# Mutating an antibody against a Bacteroidales Ig-like protein

The target is a bacterial Ig-like domain-containing protein from Bacteroidales.

Target sequence: MLETYINSLDIRMELEDSIFSMYPDTLHMNIINNSDYKLLTGSRYSMKYFESGIWKSISQLENTIWADVEIPVDPQSSRGSDAILFIRNLKPGRYRIEKEFSIVIPTIKRSPNNIRITLSDEFILK

Starting antibody Fv, numbered sequentially along each chain: VH: EVQLVESGGGLVQPGGSLRLSCAASGFDFDFILMHWVRQAPGKGLEWVASIKATSGSTSYADSVKGRFTISADTSKNTAYLQMNSLRAEDTAVYYCARKADGPEGGTAFHYWGQGTLVTVSS VL: DIQMTQSPSSLSASVGDRVTITCRASQSRYNEVAWYQQKPGKAPKLLIYSTDKLQSGVPSRFSGSRSGTDFTLTISSLQPEDFATYYCQQKDVIYYTFGQGTKVEIK

Backbone model:
């Protein structure tokens, strides 16, 4: 019931461009929040590479030091968000960028209810 | 080369429904945002809706939200606009459009179909 | 729309004249504007993208520029085939907005 309700919320992440002929320095993303809830995220993202039918994690990001920031997305709004690509030696192929968001559900006192969702979008590096 | 062909326009009464199609060729339909832009007679251009076929991600102009549904069938390289609860002010030529690949082309619509006319009249 | 204010709404000019059309853009994530030409009964045709980049096949008499939030399309020497309506366009995160249009008529 709660999980079904959360999955019904119109919350998405969408890349501005999804096909690249050269390795981009930055992925420009749009966060679409058509829900009544505030979202929170940070600078952190992860990426996966599609190979042989399987999405494989790009481990170079696991040891990255991310800026400690909080980035809100207001209810019923959309916001631009950029991911600076500092992963080296990416091969041509199919990739997926992933970001975790917290859905802020007001609770009675002192216990913010952080429901976590992962938003993603795919791109092709030629 | 890239080609976009709209179809499905016609005359419909207020409150009625109509489904438009945008058949695409000459590019990989996956990973591309497809757009509908309309133009009422004697008026300017108005963006209506967008879809990315692979994810099903959609966006709508406020003027059509709740009444129109954009969809895509990647196996047919076709985007659709289901228009419900039509009003006289929805009378327009409907174009499909897309941007060029990659960031070099910016956010402009490089490719347009020739349009299909929708007339909403009693 | 209020977010894209295009001026003038119409103008008359002679062949050879320099024509200037202005859009005042609201906020744009990429600080860029596109310009389109549209002739009656035809789809819009892209002239300028990313504020000042000329689309392939478009004559060099067309140019785009920016000063602050004002974006300008210039036709350096108007030709008979330039009779058309011109639109500017920007993107605000996920929304696309067009100017109201400028109709260019020959005297």
């Amino acid at each position: 019931m709660l999980e079904t309700y959360i999955n019904s919320l119109d919350i998405r992440m969408e890349l501005e461009d999804s096909i690249f002929s050269m390795y981009p320095d930055t992925l420009h993303m749009n966060i679409i929040n058509n829900s009544d809830y505030k979202l929170l995220t940070g600078s952190r993202y992860s990426m996966k590479y599609f190979e042989s039918g399987i999405w494989k994690s790009i481990s170079q990001l696991e040891n990255t030091i991310w800026a400690d920031v909080e980035i809100p997305v207001d209810p019923q709004s959309s916001r631009g968000s950029d991911a600076i690509l500092f992963i080296r030696n990416l091969k041509p192929g199919r990739y997926r960028i992933e970001k975790e968001f917290s859905i802020v559900i007001p609770t009675i006192k002192r216990s913010p209810n952080n429901i976590r969702i992962t938003l993603s979008d795919e791109f092709i590096l030629k | 080369e890239v080609q976009l062909v709209e179809s499905g326009g016609g005359l419909v009464q207020p409150g009625g429904s109509l489904r438009l199609s945008c058949a695409a060729s000459g590019f990989d339909f996956d990973f591309i945002l497809m757009h509908w832009v309309r133009q009422a007679p004697g008026k300017g251009l108005e963006w209506v809706a967008s879809i990315k076929a692979t994810s099903g991600s959609t966006s709508y102009a406020d003027s059509v939200k709740g009444r129109f549904t954009i969809s895509a069938d990647t196996s047919k390289n076709t985007a659709y606009l289901q228009m419900n609860s039509l009003r006289a002010e929805d009378t327009a030529v409907y174009y499909c459009a897309r941007k060029a690949d990659g960031p070099e082309g910016g956010t402009a619509f490089h490719y347009w179909g020739q349009g299909t006319l929708v007339t909403v009249s009693s | 729309d209020i977010q894209m204010t295009q001026s003038p709404s119409s103008l008359s000019a002679s062949v050879g004249d320099r024509v200037t059309i202005t859009c005042r853009a609201s906020q744009s994530r990429y600080n860029e504007v596109a310009w389109y030409q549209q002739k009656p009964g035809k789809a819009p045709k892209l002239l300028i993208y990313s504020t000042d980049k000329l689309q392939s096949g478009v004559p060099s008499r067309f140019s785009g520029s920016r000063s602050g939030t004002d974006f300008t399309l210039t036709i350096s020497s108007l030709q008979p085939e330039d009779f058309a309506t011109y639109y500017c366009q920007q993107k605000d995160v996920i929304y696309y907005t067009f100017g109201q249009g400028t109709k260019v008529e020959i005297k």

Every structure here is a computed model, and every binding outcome is a prediction from those models, not a measurement.

## Step 1: VH L33H

In the starting design, VH L33 in CDR-H1 rests against target E14. Is L33H predicted to enhance affinity, reduce it or leave it alone?

Prediction: Affinity-enhancing, so this becomes the current lead. Histidine hydrogen-bonds to E14, while VH K52 reaches the backbone of target E122 and VH K99 engages target E16. A polar partner may suit the glutamate, though the gain could also come from those neighboring adjustments.

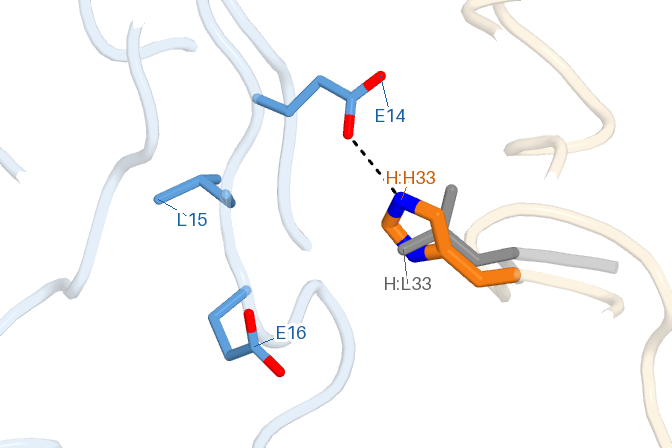
VH L33H beside target E14, L15 and E16, with the old side chain gray, the new one orange and target residues blue. Dashes in these pictures mark polar contacts in a single prediction; the discussion ignores those that don't recur across predictions.

## Step 2: VH T54S

VH T54, in CDR-H2, has no consistent contact with the target. Does T54S undermine the current lead's modeled binding?

Prediction: No, it keeps pace. Serine finds no lasting partner either, so the missing methyl group probably has little to do here. T54 stays.

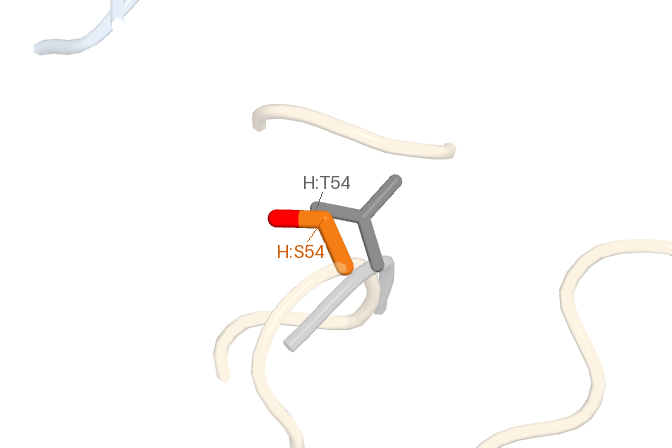
VH T54S, with no target residue near enough to draw.

## Step 3: VH S57Y

VH S57, also in CDR-H2, hydrogen-bonds to target R12 and E14 and sits against E14. Is S57Y expected to bind better than the current lead, worse or the same?

Prediction: Worse, and S57 stays. Tyrosine touches both residues but hydrogen-bonds to neither, and VL V93 and I94 lose some packing. The ring likely carries its hydroxyl too far out to replace serine's.

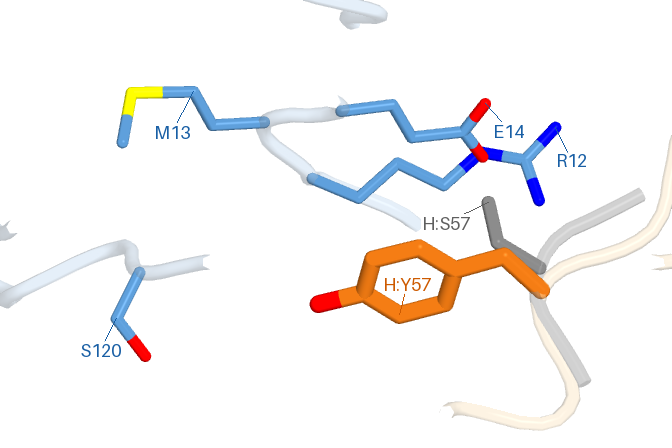
VH S57Y with target R12, M13, E14 and S120.

## Step 4: VH K99E

VH K99 in CDR-H3 forms salt bridges with target E16 and D17 and a hydrogen bond to the E16 backbone. How does predicted binding shift, if at all, with K99E?

Prediction: It shifts sharply downward, and K99 is kept. The model cannot place this variant with confidence, so its contacts are unknown. The likely trouble is a negative charge facing an acidic loop.

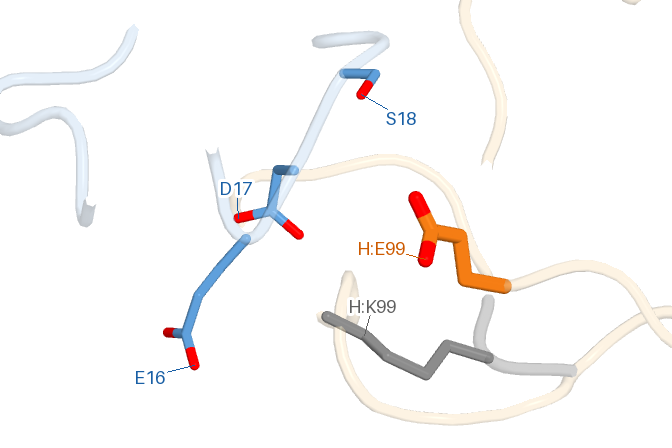
VH K99E with target E16, D17 and S18.

## Step 5: VL I94M

VL I94 in CDR-L3 lies against target N30, I32 and S78. Does I94M weaken modeled binding?

Prediction: Yes, it does, so I94 stays. Methionine holds on to I32 alone, and the bonds from VH K52 to target E122 and VH K99 to target E16 disappear. Branched isoleucine seems to fit this strand surface better than a long, flexible chain.

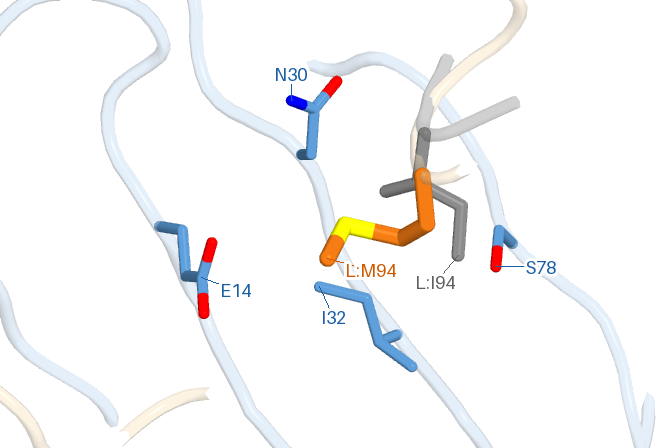
VL I94M with target E14, N30, I32 and S78.

## Step 6: VH S59E

VH S59 in CDR-H2 only grazes target R12. If we introduce S59E, does predicted binding go down?

Prediction: No, it holds steady, and the current lead is unchanged. Glutamate forms a salt bridge with R12 but also sits near the like-charged target E14, which loses its hydrogen bond to VH H33. The gain and the costs plausibly cancel.

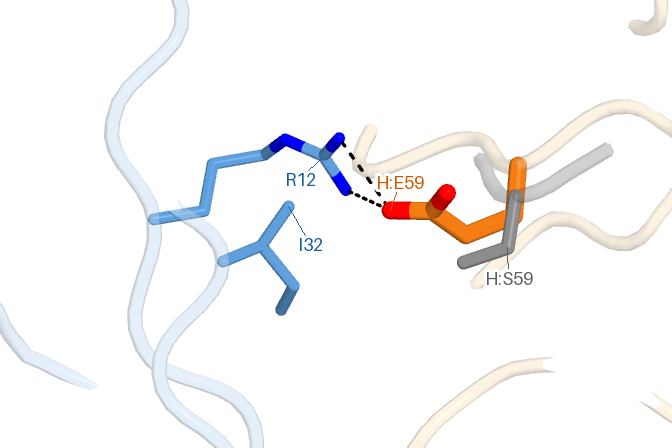
VH S59E with target R12 and I32.

## Step 7: VH S57A

S57A removes the hydroxyl that VH S57 offers to target R12 and E14. Should we expect it to be affinity-enhancing, affinity-reducing or affinity-neutral?

Prediction: Affinity-reducing, so serine remains. Alanine still touches both residues, but without hydrogen bonds. With both a larger and a smaller replacement falling short, a well-placed hydroxyl looks like the important feature.

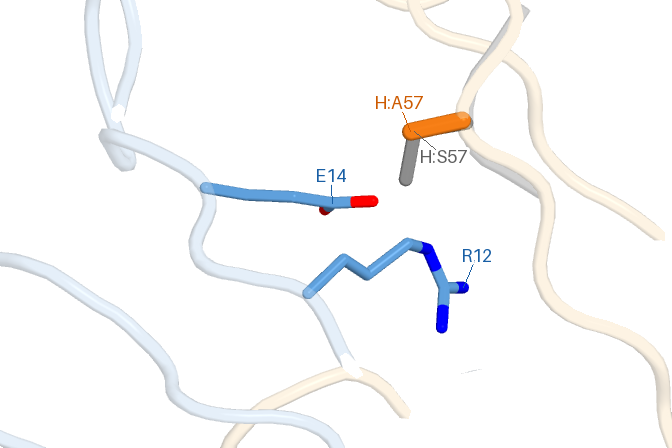
VH S57A with target R12 and E14.

## Step 8: VH H33F

VH H33 hydrogen-bonds to target E14. Does H33F undermine what the current lead does well in the model?

Prediction: No, it stays about level, and H33 is retained. Phenylalanine leans on E14 without a hydrogen bond, and the bonds from VH K52 and K99 to the target backbone lapse. Ring packing may compensate, which suggests that histidine's hydrogen bond is not the whole explanation for step 1.

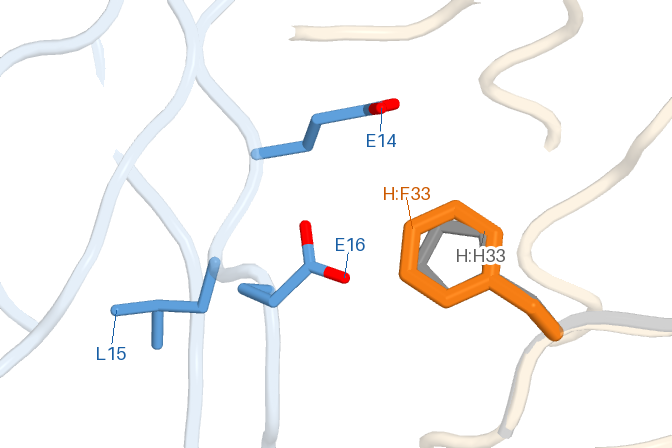
VH H33F with target E14, L15 and E16.

## Step 9: VH D30K

VH D30 in CDR-H1 makes only glancing contact with target I19. Is predicted binding better, worse or the same with D30K?

Prediction: Better, and D30K joins L33H in the current lead. Lysine lands near target R94, a like charge, so its own contacts do not explain the gain. CDR-H2 rearranges: VH K52 trades the target's E122 backbone for that of L15, VH T54 bonds to target D121, and VH S57 and T58 lose their bonds to target R12. Reversing the charge may help the antibody settle against this largely acidic surface.

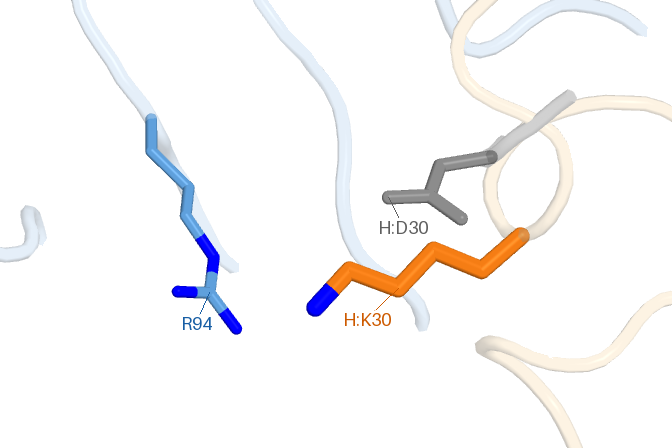
VH D30K with target R94.

## Step 10: VH T54S

In the current lead, VH T54 now hydrogen-bonds to target D121 and touches E122. Which way, if any, does T54S move predicted binding in this setting?

Prediction: It doesn't shift appreciably, so T54 stays. Serine keeps the D121 bond but gives up the E122 packing, while VH K30 picks up a salt bridge with E122. Either small hydroxyl side chain appears to serve.

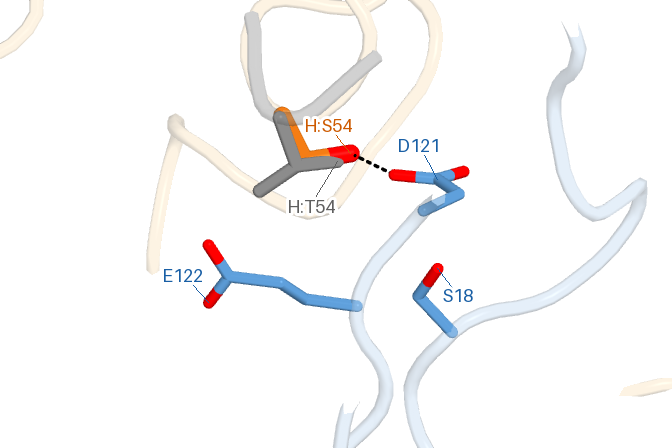
VH T54S with target S18, D121 and E122.

## Step 11: VH H33L

VH H33 both hydrogen-bonds to target E14 and rests against it. With VH K30 in place, does reverting through H33L weaken modeled binding?

Prediction: No, binding looks unaffected, and H33 stays. Leucine keeps only the packing, and VL R29 lets go of target M29, N30 and G80. The contacts do not explain the tie, but histidine's earlier advantage seems to depend on the surrounding sequence.

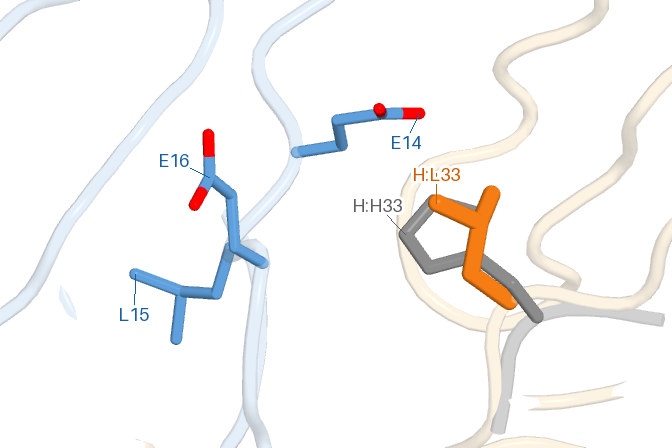
VH H33L with target E14, L15 and E16.

## Step 12: VH K30E

VH K30 sits close to the positively charged target R94. If we swap in an opposite charge with K30E, does expected binding go down?

Prediction: Yes, it drops, and K30 is kept. Glutamate merely brushes target R94 and I124, forming no salt bridge. The CDR-H2 bonds to target R12 return, but VH H33 loses target E14 and VH T54 loses its bond to target D121. Both acids tried here trail lysine, so the region's negative charge may matter more than R94.

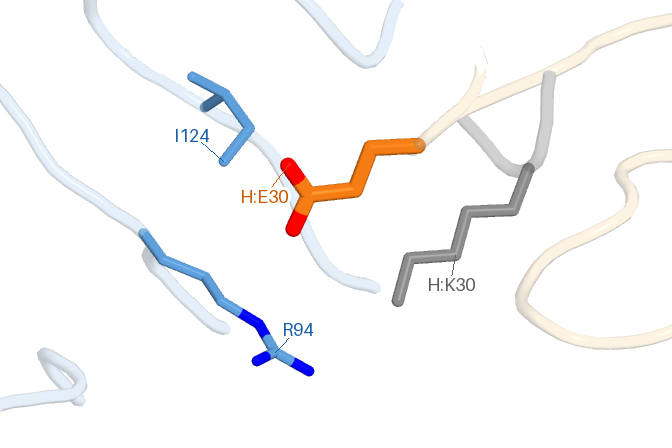
VH K30E with target R94 and I124, the previous binder overlaid on the new pose.

## Step 13: VL Y95F

VL Y95 in CDR-L3 just skims target S78. Would the model class Y95F as affinity-enhancing, affinity-reducing or affinity-neutral?

Prediction: Affinity-neutral, leaving the current lead as it is. Phenylalanine makes the same faint contact, so the tyrosine hydroxyl probably contributes little.

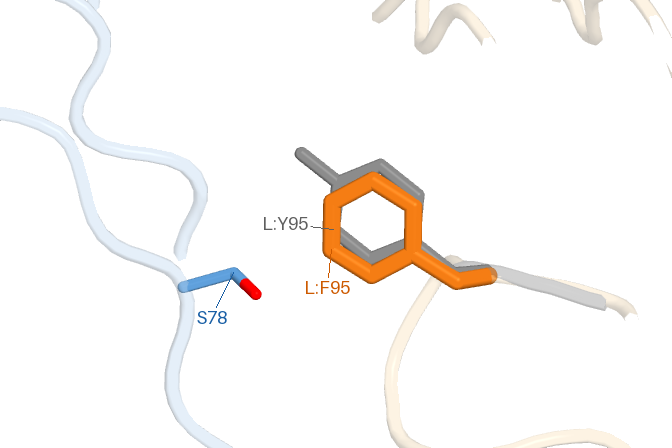
VL Y95F with target S78.

## Step 14: VH H33K

VH H33 still meets target E14 through packing and a hydrogen bond. Does H33K undermine the current lead's predicted hold on the target?

Prediction: No, it builds on it, and the current lead now carries VH K30 and K33. Lysine keeps the packing and forms a salt bridge with E14. VH E104 also reaches target M22, although VH I32 and VL R29 lose contacts. A full positive charge likely complements E14 better than leucine, phenylalanine or a mostly neutral histidine.

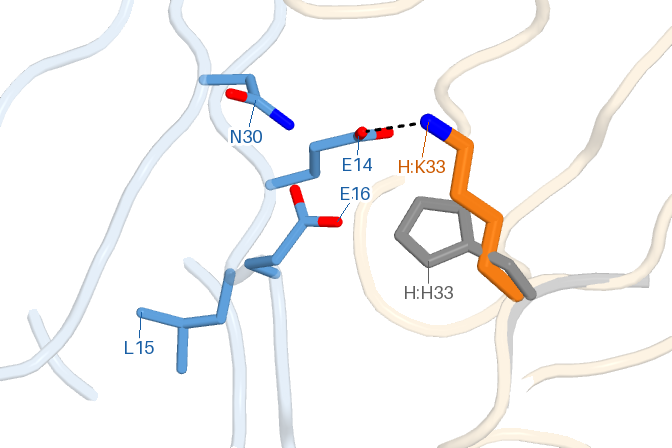
VH H33K with target E14, L15, E16 and N30.

## Step 15: VH T54Y

VH T54 hydrogen-bonds to target D121 and lies against E122. Is T54Y predicted to be better than the current lead, worse or the same?

Prediction: Worse, so T54 remains. Tyrosine moves the hydrogen bond to E122. The CDR-H2 bonds to target R12 reappear, but VH F31 loses its packing against E122, and VH K33 and S55 lose theirs against target E14. The bulky ring probably nudges both loops out of their preferred fit.

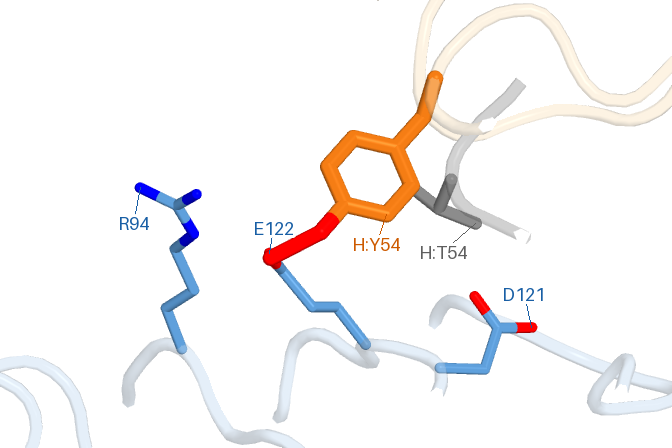
VH T54Y with target R94, D121 and E122.

## Step 16: VL Y95D

VL Y95 has only its light touch on target S78. What happens to predicted binding with Y95D?

Prediction: It stays about where it is, and Y95 is retained. Aspartate makes no persistent target contact, while VH K99 re-engages target E16 and VH S57 loses some packing. Tolerating such a different side chain suggests that this position is peripheral.

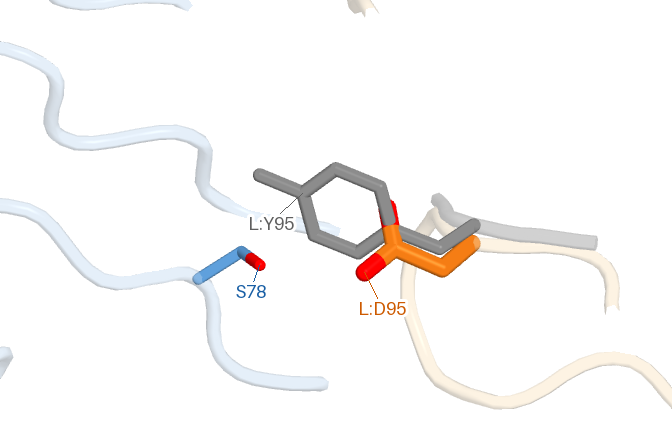
VL Y95D with target S78.

## The resulting design

The best design comes from step 14 and differs from the start by VH D30K+L33K. It is predicted to bind far better than the starting antibody, with a confidently modeled interface.

Final sequence: VH: EVQLVESGGGLVQPGGSLRLSCAASGFDFKFIKMHWVRQAPGKGLEWVASIKATSGSTSYADSVKGRFTISADTSKNTAYLQMNSLRAEDTAVYYCARKADGPEGGTAFHYWGQGTLVTVSS VL: DIQMTQSPSSLSASVGDRVTITCRASQSRYNEVAWYQQKPGKAPKLLIYSTDKLQSGVPSRFSGSRSGTDFTLTISSLQPEDFATYYCQQKDVIYYTFGQGTKVEIK

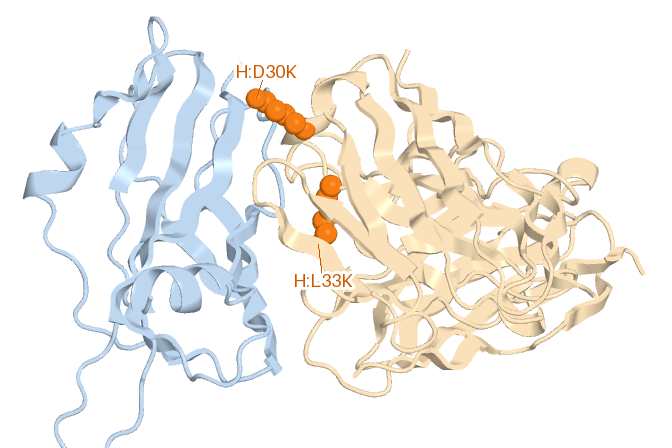
The final complex, with the target pale blue, the binder pale orange and the side chains that differ from the start as orange spheres.

## What this target wants from a binder

Above all, the predictions favor positive charge facing the target's acidic residues. VH K33 pairs with target E14, VH K99 with D17, VH K52 with D121 and VL K91 with E16. Lysine is also favored at VH 30, despite the nearby target R94.

In CDR-H2, the models prefer small hydroxyl side chains: serine at VH 57 for target E14, and threonine or serine at VH 54 for target D121.

Packing completes the modeled interface. Branched VL I94 covers target N30, I32 and S78. Though never varied, VH F31 lies against target I19 and I124, and VH G102 and P103 follow the target loop at I19 and F20.

The predictions argue against acids at VH 30 and especially VH 99, tyrosine at VH 54 or 57, alanine at VH 57 and methionine at VL 94. The changes tried at VH 59 and VL 95 make little predicted difference, even when one adds a salt bridge, so each new contact needs weighing against what it disturbs nearby.